# Fitting a minibinder to a GntR family regulator

A histidine among greasy helical side chains marked this site on a GntR family transcriptional regulator from Alphaproteobacteria, offering hydrogen bonds in a largely hydrophobic pocket.

The target sequence: MNDTRIQRSSLQSEVCNRLRQEIIDGVWRPGTRLQERLLCERYGISRSPLRESYQSLVAEGLIEVTPNRGAVVTAPTPEKTMQNFELLRALEVLAVRLACRSAKEEDLRGIADLDEQMRDTMARNDIHDFLKLNNAVHRAIVLASGNEPLADVHLVTSRQIIRVQNLDGPLTHRASEGMHQHDEIIAALVARDEERAVRLFEEHLDTVEENLRSRLREFEPA

The 85-residue starting binder: QILSLEELLEYLEQLIDFLQKLYNANDDDYYDDDDDYDDDDYDDDDYARGKIIMTLLIFVQYLYQAIRLKAASSNSNGNWSVIIW

Here is the predicted structure of the unmutated complex.
């Protein structure tokens, strides 16, 4: 029963995690100034652990600190978003290849179980859980690769895309198309059919990239 | 009906923009901008106003997301439209 005691480094990590998640969820939208007294009350903390969390959030590209405005939530520009997707794509293609080669059977079964749950959310018309499970399937494939550095970079990179997903207005891609592609990818992965899994995954990500590029055009001048 | 779900989302976006500007303009200043840093009485009005604005902003943001997901479900005359990767 050690859960009641918080060490200083644990407190900073908890604050950082809470603020990060709220930025990613869109609670603090791009351009929002971090008002430290209000955040300190919201989180029940002093100013020091809040300011210590800024280093991680700056490094992850979620906030910036400027002399005139203090800490401000960053905007995911179209250019940066496409660059993050470029990196995310490369990481996930490598991950599916490695998972075909070396993933544990229990990990593959776990991915298949998530895919089944994802299909059930479509049947229930539960888009909130659908999106969570979609992101979880991609993350589970990365974890099944067994490559820790890949998984670490993927975590940071994927958060930027998830933030764009959460900030997006009316939703623009049909879930049934993505679900169909996921079903085929997962079947190839469970069969450890590397060449098929990679091809199908690349086709899926090509569709995602096209949709993302089309969506982001709305933010550029003619 | 006067408002579709998409039109309601547009109004909520405008409200969020308004509340965000009001929040950013709130003078609960930790910037080390002269005079207010050490003022024991500085906090009453700006702090109280800031808390109200923050509460409204958070509430409207969660309401926006709930309606956004509802609008996506209502437009599922076949399929949801989402950014999926």
């Amino acid at each position: 029963m050690n859960d009641t005691r918080i060490q200083r480094s644990s407190l900073q990590s908890e604050v950082c995690n809470r603020l990060r998640q709220e930025i990613i969820d869109g609670v603090w939208r791009p351009g929002t100034r971090l008002q430290e007294r209000l955040l300190c009350e919201r989180y029940g903390i002093s100013r020091s652990p809040l300011r210590e969390s800024y280093q991680s959030l700056v490094a992850e590209g979620l906030i910036e600190v400027t002399p005139n405005r203090g800490a401000v939530v960053t905007a995911p520009t179209p250019e940066k978003t496409m660059q993050n997707f470029e990196l995310l794509r490369a990481l996930e293609v490598l991950a599916v290849r490695l998972a075909c080669r070396s993933a544990k059977e229990e990990d593959l079964r776990g991915i298949a179980d998530l895919d089944e749950q994802m299909r059930d959310t479509m049947a229930r018309n539960d888009i909130h859980d659908f999106l969570k499970l979609n992101n979880a399937v991609h993350r589970a494939i990365v974890l099944a690769s067994g490559n820790e550095p890949l998984a670490d970079v993927h975590l940071v990179t994927s958060r930027q895309i998830i933030r764009v997903q959460n900030l997006d207005g009316p939703l623009t891609h049909r879930a049934s198309e993505g679900m169909h592609q996921h079903d085929e990818i997962i079947a190839a992965l469970v069969a450890r059919d590397e060449e098929r899994a990679v091809r199908l995954f690349e086709e899926h990500l090509d569709t995602v990239e096209e949709n993302l590029r089309s969506r982001l055009r709305e933010f550029e001048p003619a | 009906q006067i408002l579709s779900l998409e039109e309601l989302l547009e109004y909520l976006e405008q409200l969020i923009d308004f509340l965000q500007k009001l929040y950013n303009a709130n003078d609960d200043d930790y910037y080390d901008d002269d005079d207010d840093y050490d003022d024991d009485d500085y906090d009453d009005d700006d702090y109280a106003r800031g808390k109200i604005i923050m509460t409204l902003l958070i509430f409207v943001q969660y309401l926006y997301q709930a309606i956004r997901l509802k609008a996506a479900s209502s437009n599922s005359n076949g399929n949801w439209s989402v950014i999926i990767w």

Every structure and binding outcome here was predicted by a computer model of the interface, with nothing measured.

Initially, the binder's two helices lay against the target around W28 and L38, while its tail followed the target's T172 loop and placed W85 beside that histidine, H138. Each variant was built on the incumbent, the best design so far.

## D28→Y/K51→R/S81→V/I83→K

These swaps left predicted binding essentially unchanged, and the starting design stayed. In the tail, V81 touched more of the target loop but lost its backbone pairing with T172, while K83 traded a hydrogen bond to target Q165 for a salt bridge to D168. The exchanges may have cancelled out.

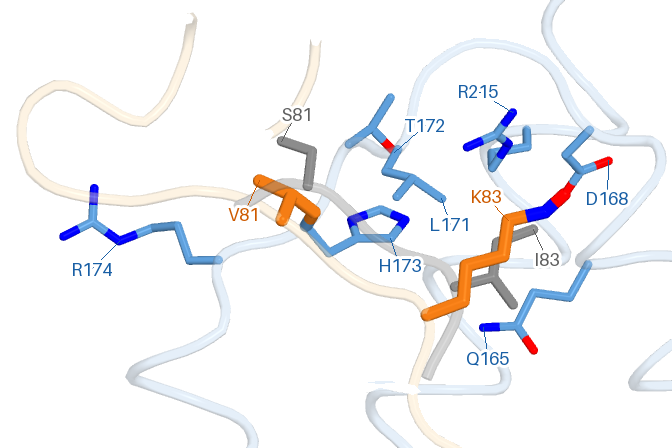
I83→K and S81→V near target D168 and T172, with old side chains gray, new ones orange and target residues blue. The close-ups each come from a single predicted structure, whose polar contacts are dashed; the text goes by what most predictions agree on, which may be fewer bonds.

## D17→E/S73→A/I83→F/I84→V

This variant brought a predicted gain and became the incumbent. Whereas I83 had offered only a backbone hydrogen bond, F83 also nestled against target I161, V164 and L212. V84 added a backbone bond to target T172. With helical E17 and A73 making little or no contact, the tail seemed the likelier source, though no swap was isolated.

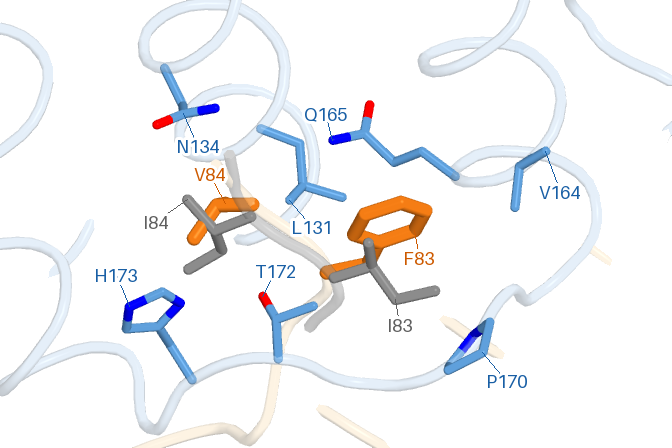
I83→F and I84→V among target N134, V164, Q165 and T172.

## I16→L/I58→R/Y62→F/V82→M

Predicted binding was reduced. On the second helix, R58 formed a salt bridge with target E22 but sat near the positive R42, and F62 lost contact with target V27. In the tail, M82 gave up target I127. Repulsion and poorer packing may have outweighed the new bridge.

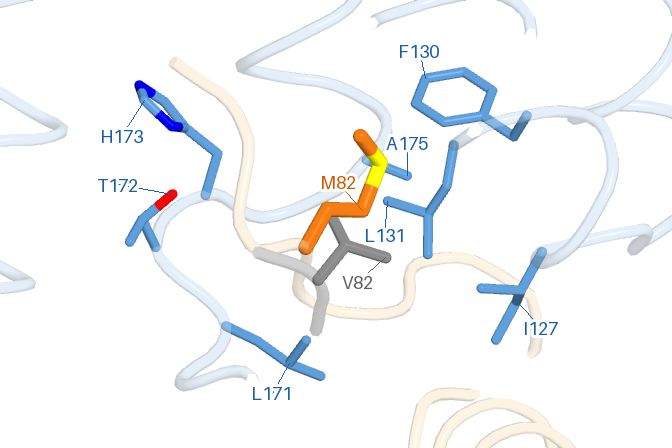
V82→M beside target I127, F130 and L131.

## D29→A/R68→D/N77→Y/V84→I

A large predicted loss followed. Reversing the charge at binder position 68, on the second helix, removed its salt bridge to target D168, a plausible cause since one acid repels another. Loop residue A29 also lost target Q35, and I84 shifted from target N134 and H173 toward F130 and A175.

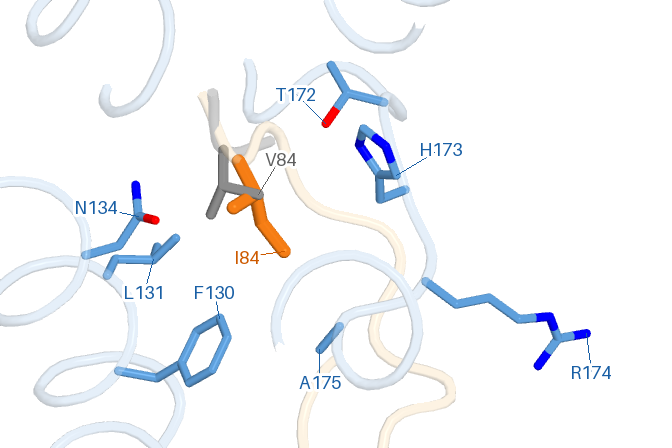
V84→I with target F130, N134, H173 and A175.

## G50→I/Q61→Y/W80→T/V84→N

Predicted binding fell sharply, and the variant could not be placed reliably, leaving no new contacts to interpret. Previously, Q61 on the second helix had hydrogen-bonded to target G26 and R29, and W80 in the tail had covered target M122, I127 and F130. A small threonine probably could not replace that broad ring.

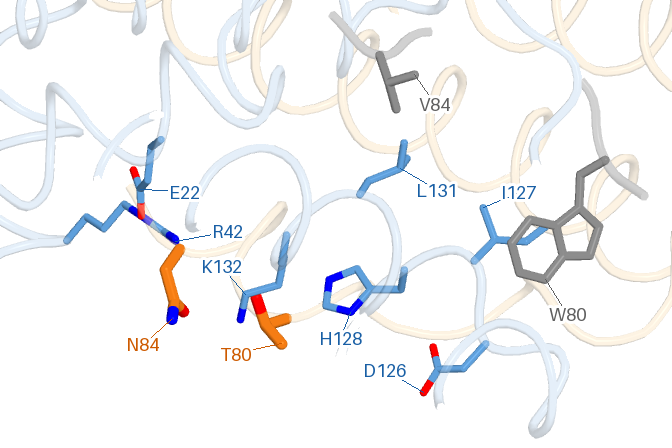
W80→T and V84→N, overlaid on the incumbent's pose, with target I127, H128 and L131.

## I16→P/D39→K/N79→H/W85→F

The result was a predicted loss. F85 still occupied the pocket but, lacking tryptophan's ring NH, lost the side-chain hydrogen bonds to target E92 and H138. Nearby, H79 surrendered bonds to target A175 and S176. P16 still touched target R29, although proline may have strained the first helix.

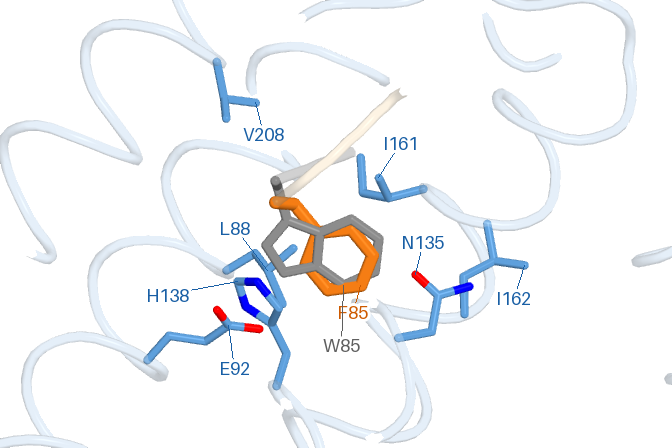
W85→F among target L88, E92 and H138.

## D39→Y/Y64→R/S81→M/V82→I

This combination greatly reduced predicted binding. On the second helix, Y64 had hydrogen-bonded to target D168, whereas R64 lay against target R29, bringing positive charges together. First-helix contacts with target R29 and P30 disappeared too. Since M81 and I82 retained their tail contacts, repulsion was the more visible suspect.

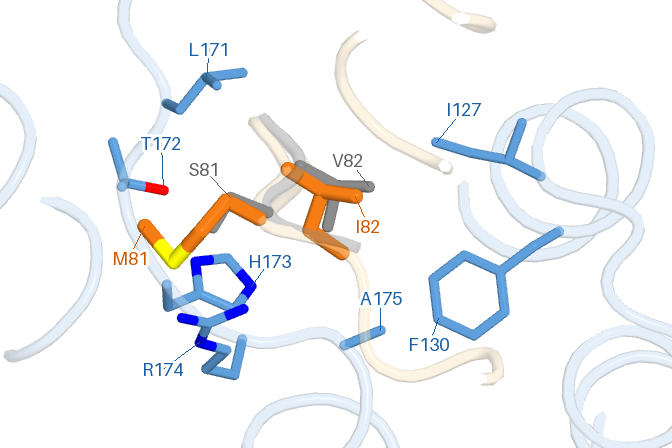
V82→I and S81→M near target I127, L171 and H173.

## Q20→M/Q61→R/R68→M/V84→I

Here the predicted loss was large. M20, on the first helix, dropped the hydrogen bonds to target P30 and T32. R61 replaced a bond to target R29 with a like-charge encounter, and M68 could not form a salt bridge to target D168. I84 kept its contacts, suggesting that the polar changes mattered more.

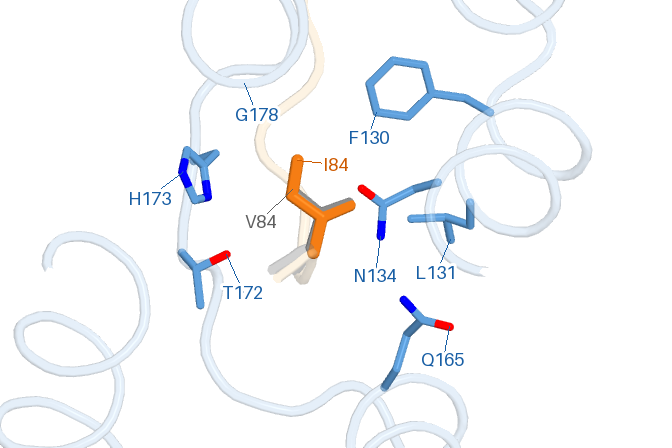
V84→I beside target F130, N134 and T172.

## D36→P/Y47→F/I58→V/L69→Y

Predicted binding improved, and all four swaps were carried forward. Along the second helix, Y69 extended leucine's packing on target I127 and H128 to L131. F47 lay against target E41 instead of hydrogen-bonding to it, and V58 exchanged target W28 for V27. Loop residue P36 made no lasting contact. Better nonpolar fit plausibly explained the gain.

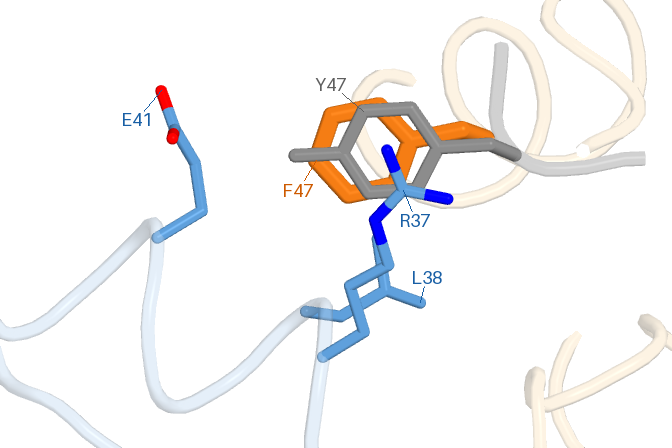
Y47→F beside target R37, L38 and E41.

## Y23→R/Q61→S/N79→H/V82→R

These swaps produced a steep predicted loss. R82 abandoned target L131 and the backbone pairing with T172 and H173, lying against target R215 instead. A long, charged side chain probably suited valine's niche poorly. R23 also lost much of tyrosine's first-helix packing, and S61 no longer bonded to target R29.

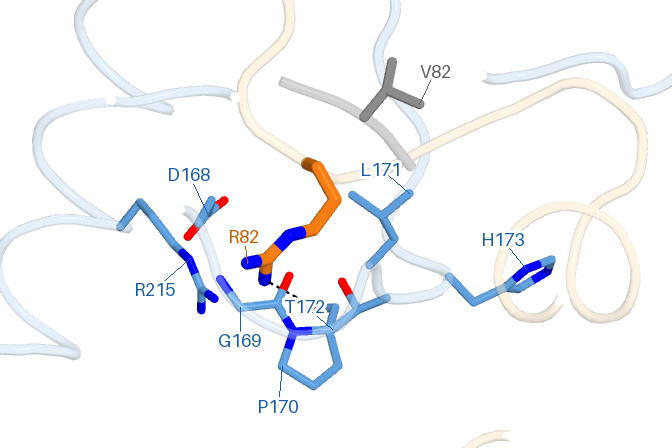
V82→R with target T172, H173 and R215.

## Y31→L/Y69→F/W80→F/V84→A

Predicted binding held about level, so the incumbent remained. F69 preserved tyrosine's packing, suggesting that the hydroxyl was dispensable. F80 lost a hydrogen bond to target N125 but kept I127, F130 and the backbone pairing with A175. A84 only grazed the target; new hydrogen bonds elsewhere may have compensated.

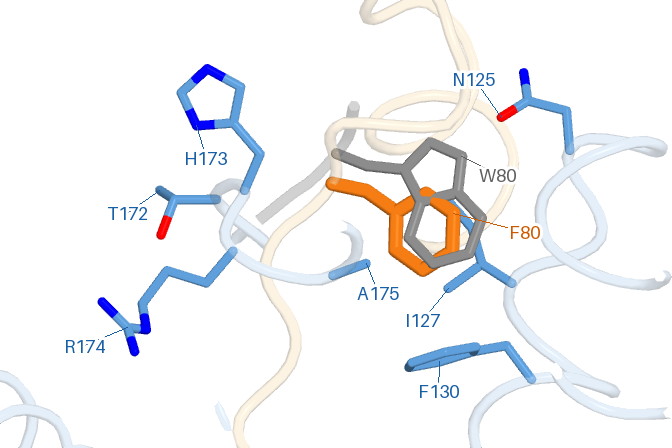
W80→F near target N125, I127 and F130.

## Q20→K/R68→W/Y69→M/F83→H

This variant registered a predicted loss. The more polar H83 lost phenylalanine's contacts with target I161, V164 and L212, and its backbone bond to Q165. W68 forfeited the salt bridge to target D168, and M69 touched only target H128. Any of these could have contributed.

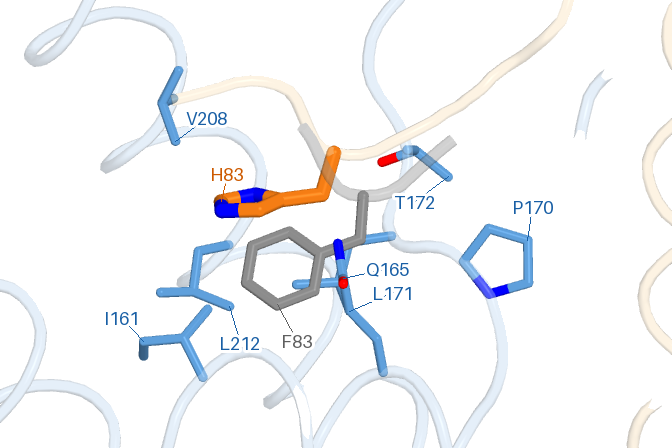
F83→H among target I161, Q165, L171 and V208.

## D27→L/Y30→F/Q65→A/F83→Y

Predicted binding declined. Y83 kept target L212 and reached N211 but left I161, V164 and Q165, perhaps because its hydroxyl was awkward to bury. On the second helix, A65 lost the hydrogen bond to target N166. New packing by loop residues L27 and F30 around target Q35 apparently did not compensate.

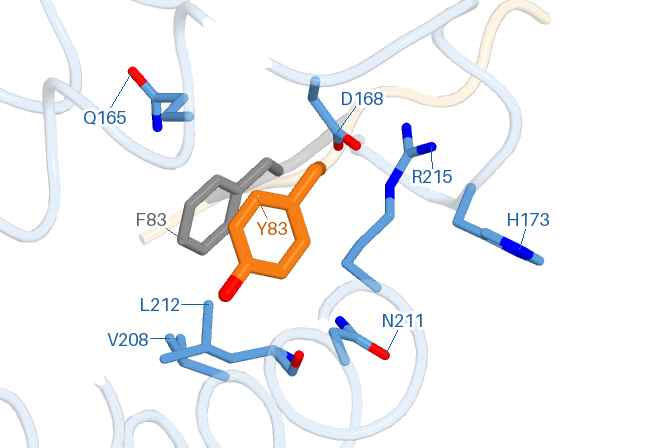
F83→Y near target Q165, N211 and L212.

## D28→T/Y42→S/K51→R/F83→L

There was no clear predicted change, and the incumbent stayed. L83 packed less widely than phenylalanine but, unlike histidine or tyrosine, preserved the backbone bond to target Q165. Loop residue T28 bonded to target Q35 and helical R51 formed a salt bridge with target E41, possibly offsetting the lost packing.

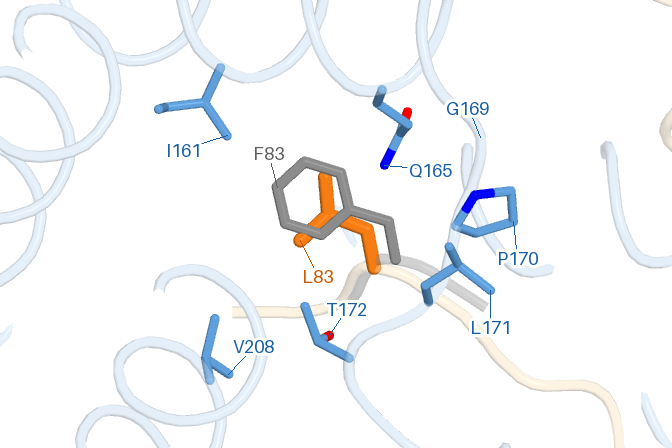
F83→L with target Q165, P170 and T172.

## Q20→K/D28→K/Y42→H/K51→Q

Predicted binding was much the same, and the swaps were not kept. K20 retained the hydrogen bond to target P30 and rested against T32. Loop residue H42 lost target R37, and Q51 lost target E41 while keeping L38, suggesting that those lost contacts mattered little.

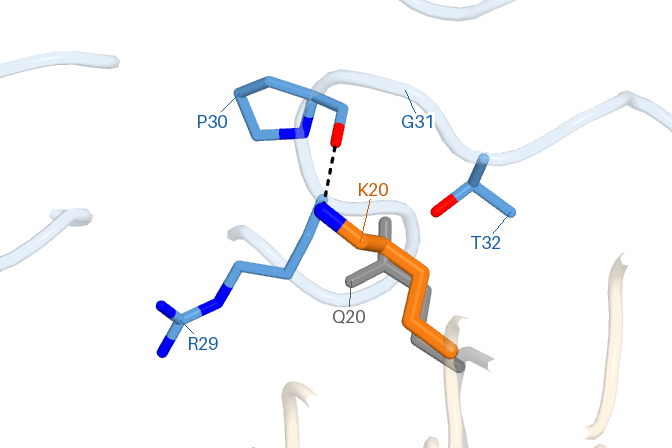
Q20→K beside target P30 and T32.

## The design and its target

The best design overall combined D17→E/S73→A/I83→F/I84→V with D36→P/Y47→F/I58→V/L69→Y, and its interface was confidently predicted.

Its sequence: QILSLEELLEYLEQLIEFLQKLYNANDDDYYDDDDPYDDDDYDDDDFARGKIIMTLLVFVQYLYQAIRYKAAASNSNGNWSVFVW

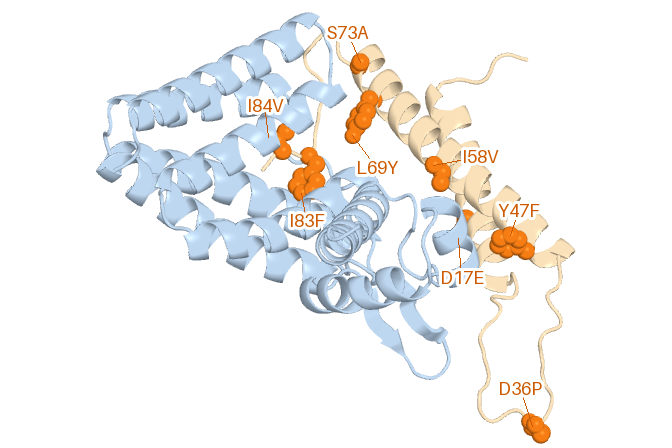
The final complex, with the target pale blue, the binder pale orange and side chains changed from the start as orange spheres.

Because swaps came in groups, each position's preference remained an inference. The predictions favored a hydrophobic tail paired with the target's backbone: an aromatic ring at binder position 80, valine at 82, phenylalanine or perhaps leucine at 83, a small nonpolar residue at 84, and W85 bonding to target E92 and H138.

On the binder's helices, they favored packing by Y23, F47, V58 and an aromatic residue at 69, with Q61 bonding to target R29 and R68 pairing with target D168. They disfavored larger side chains at binder position 82, polar rings at 83, losing arginine at 68, and positive charges at 61 or 64 beside target R29.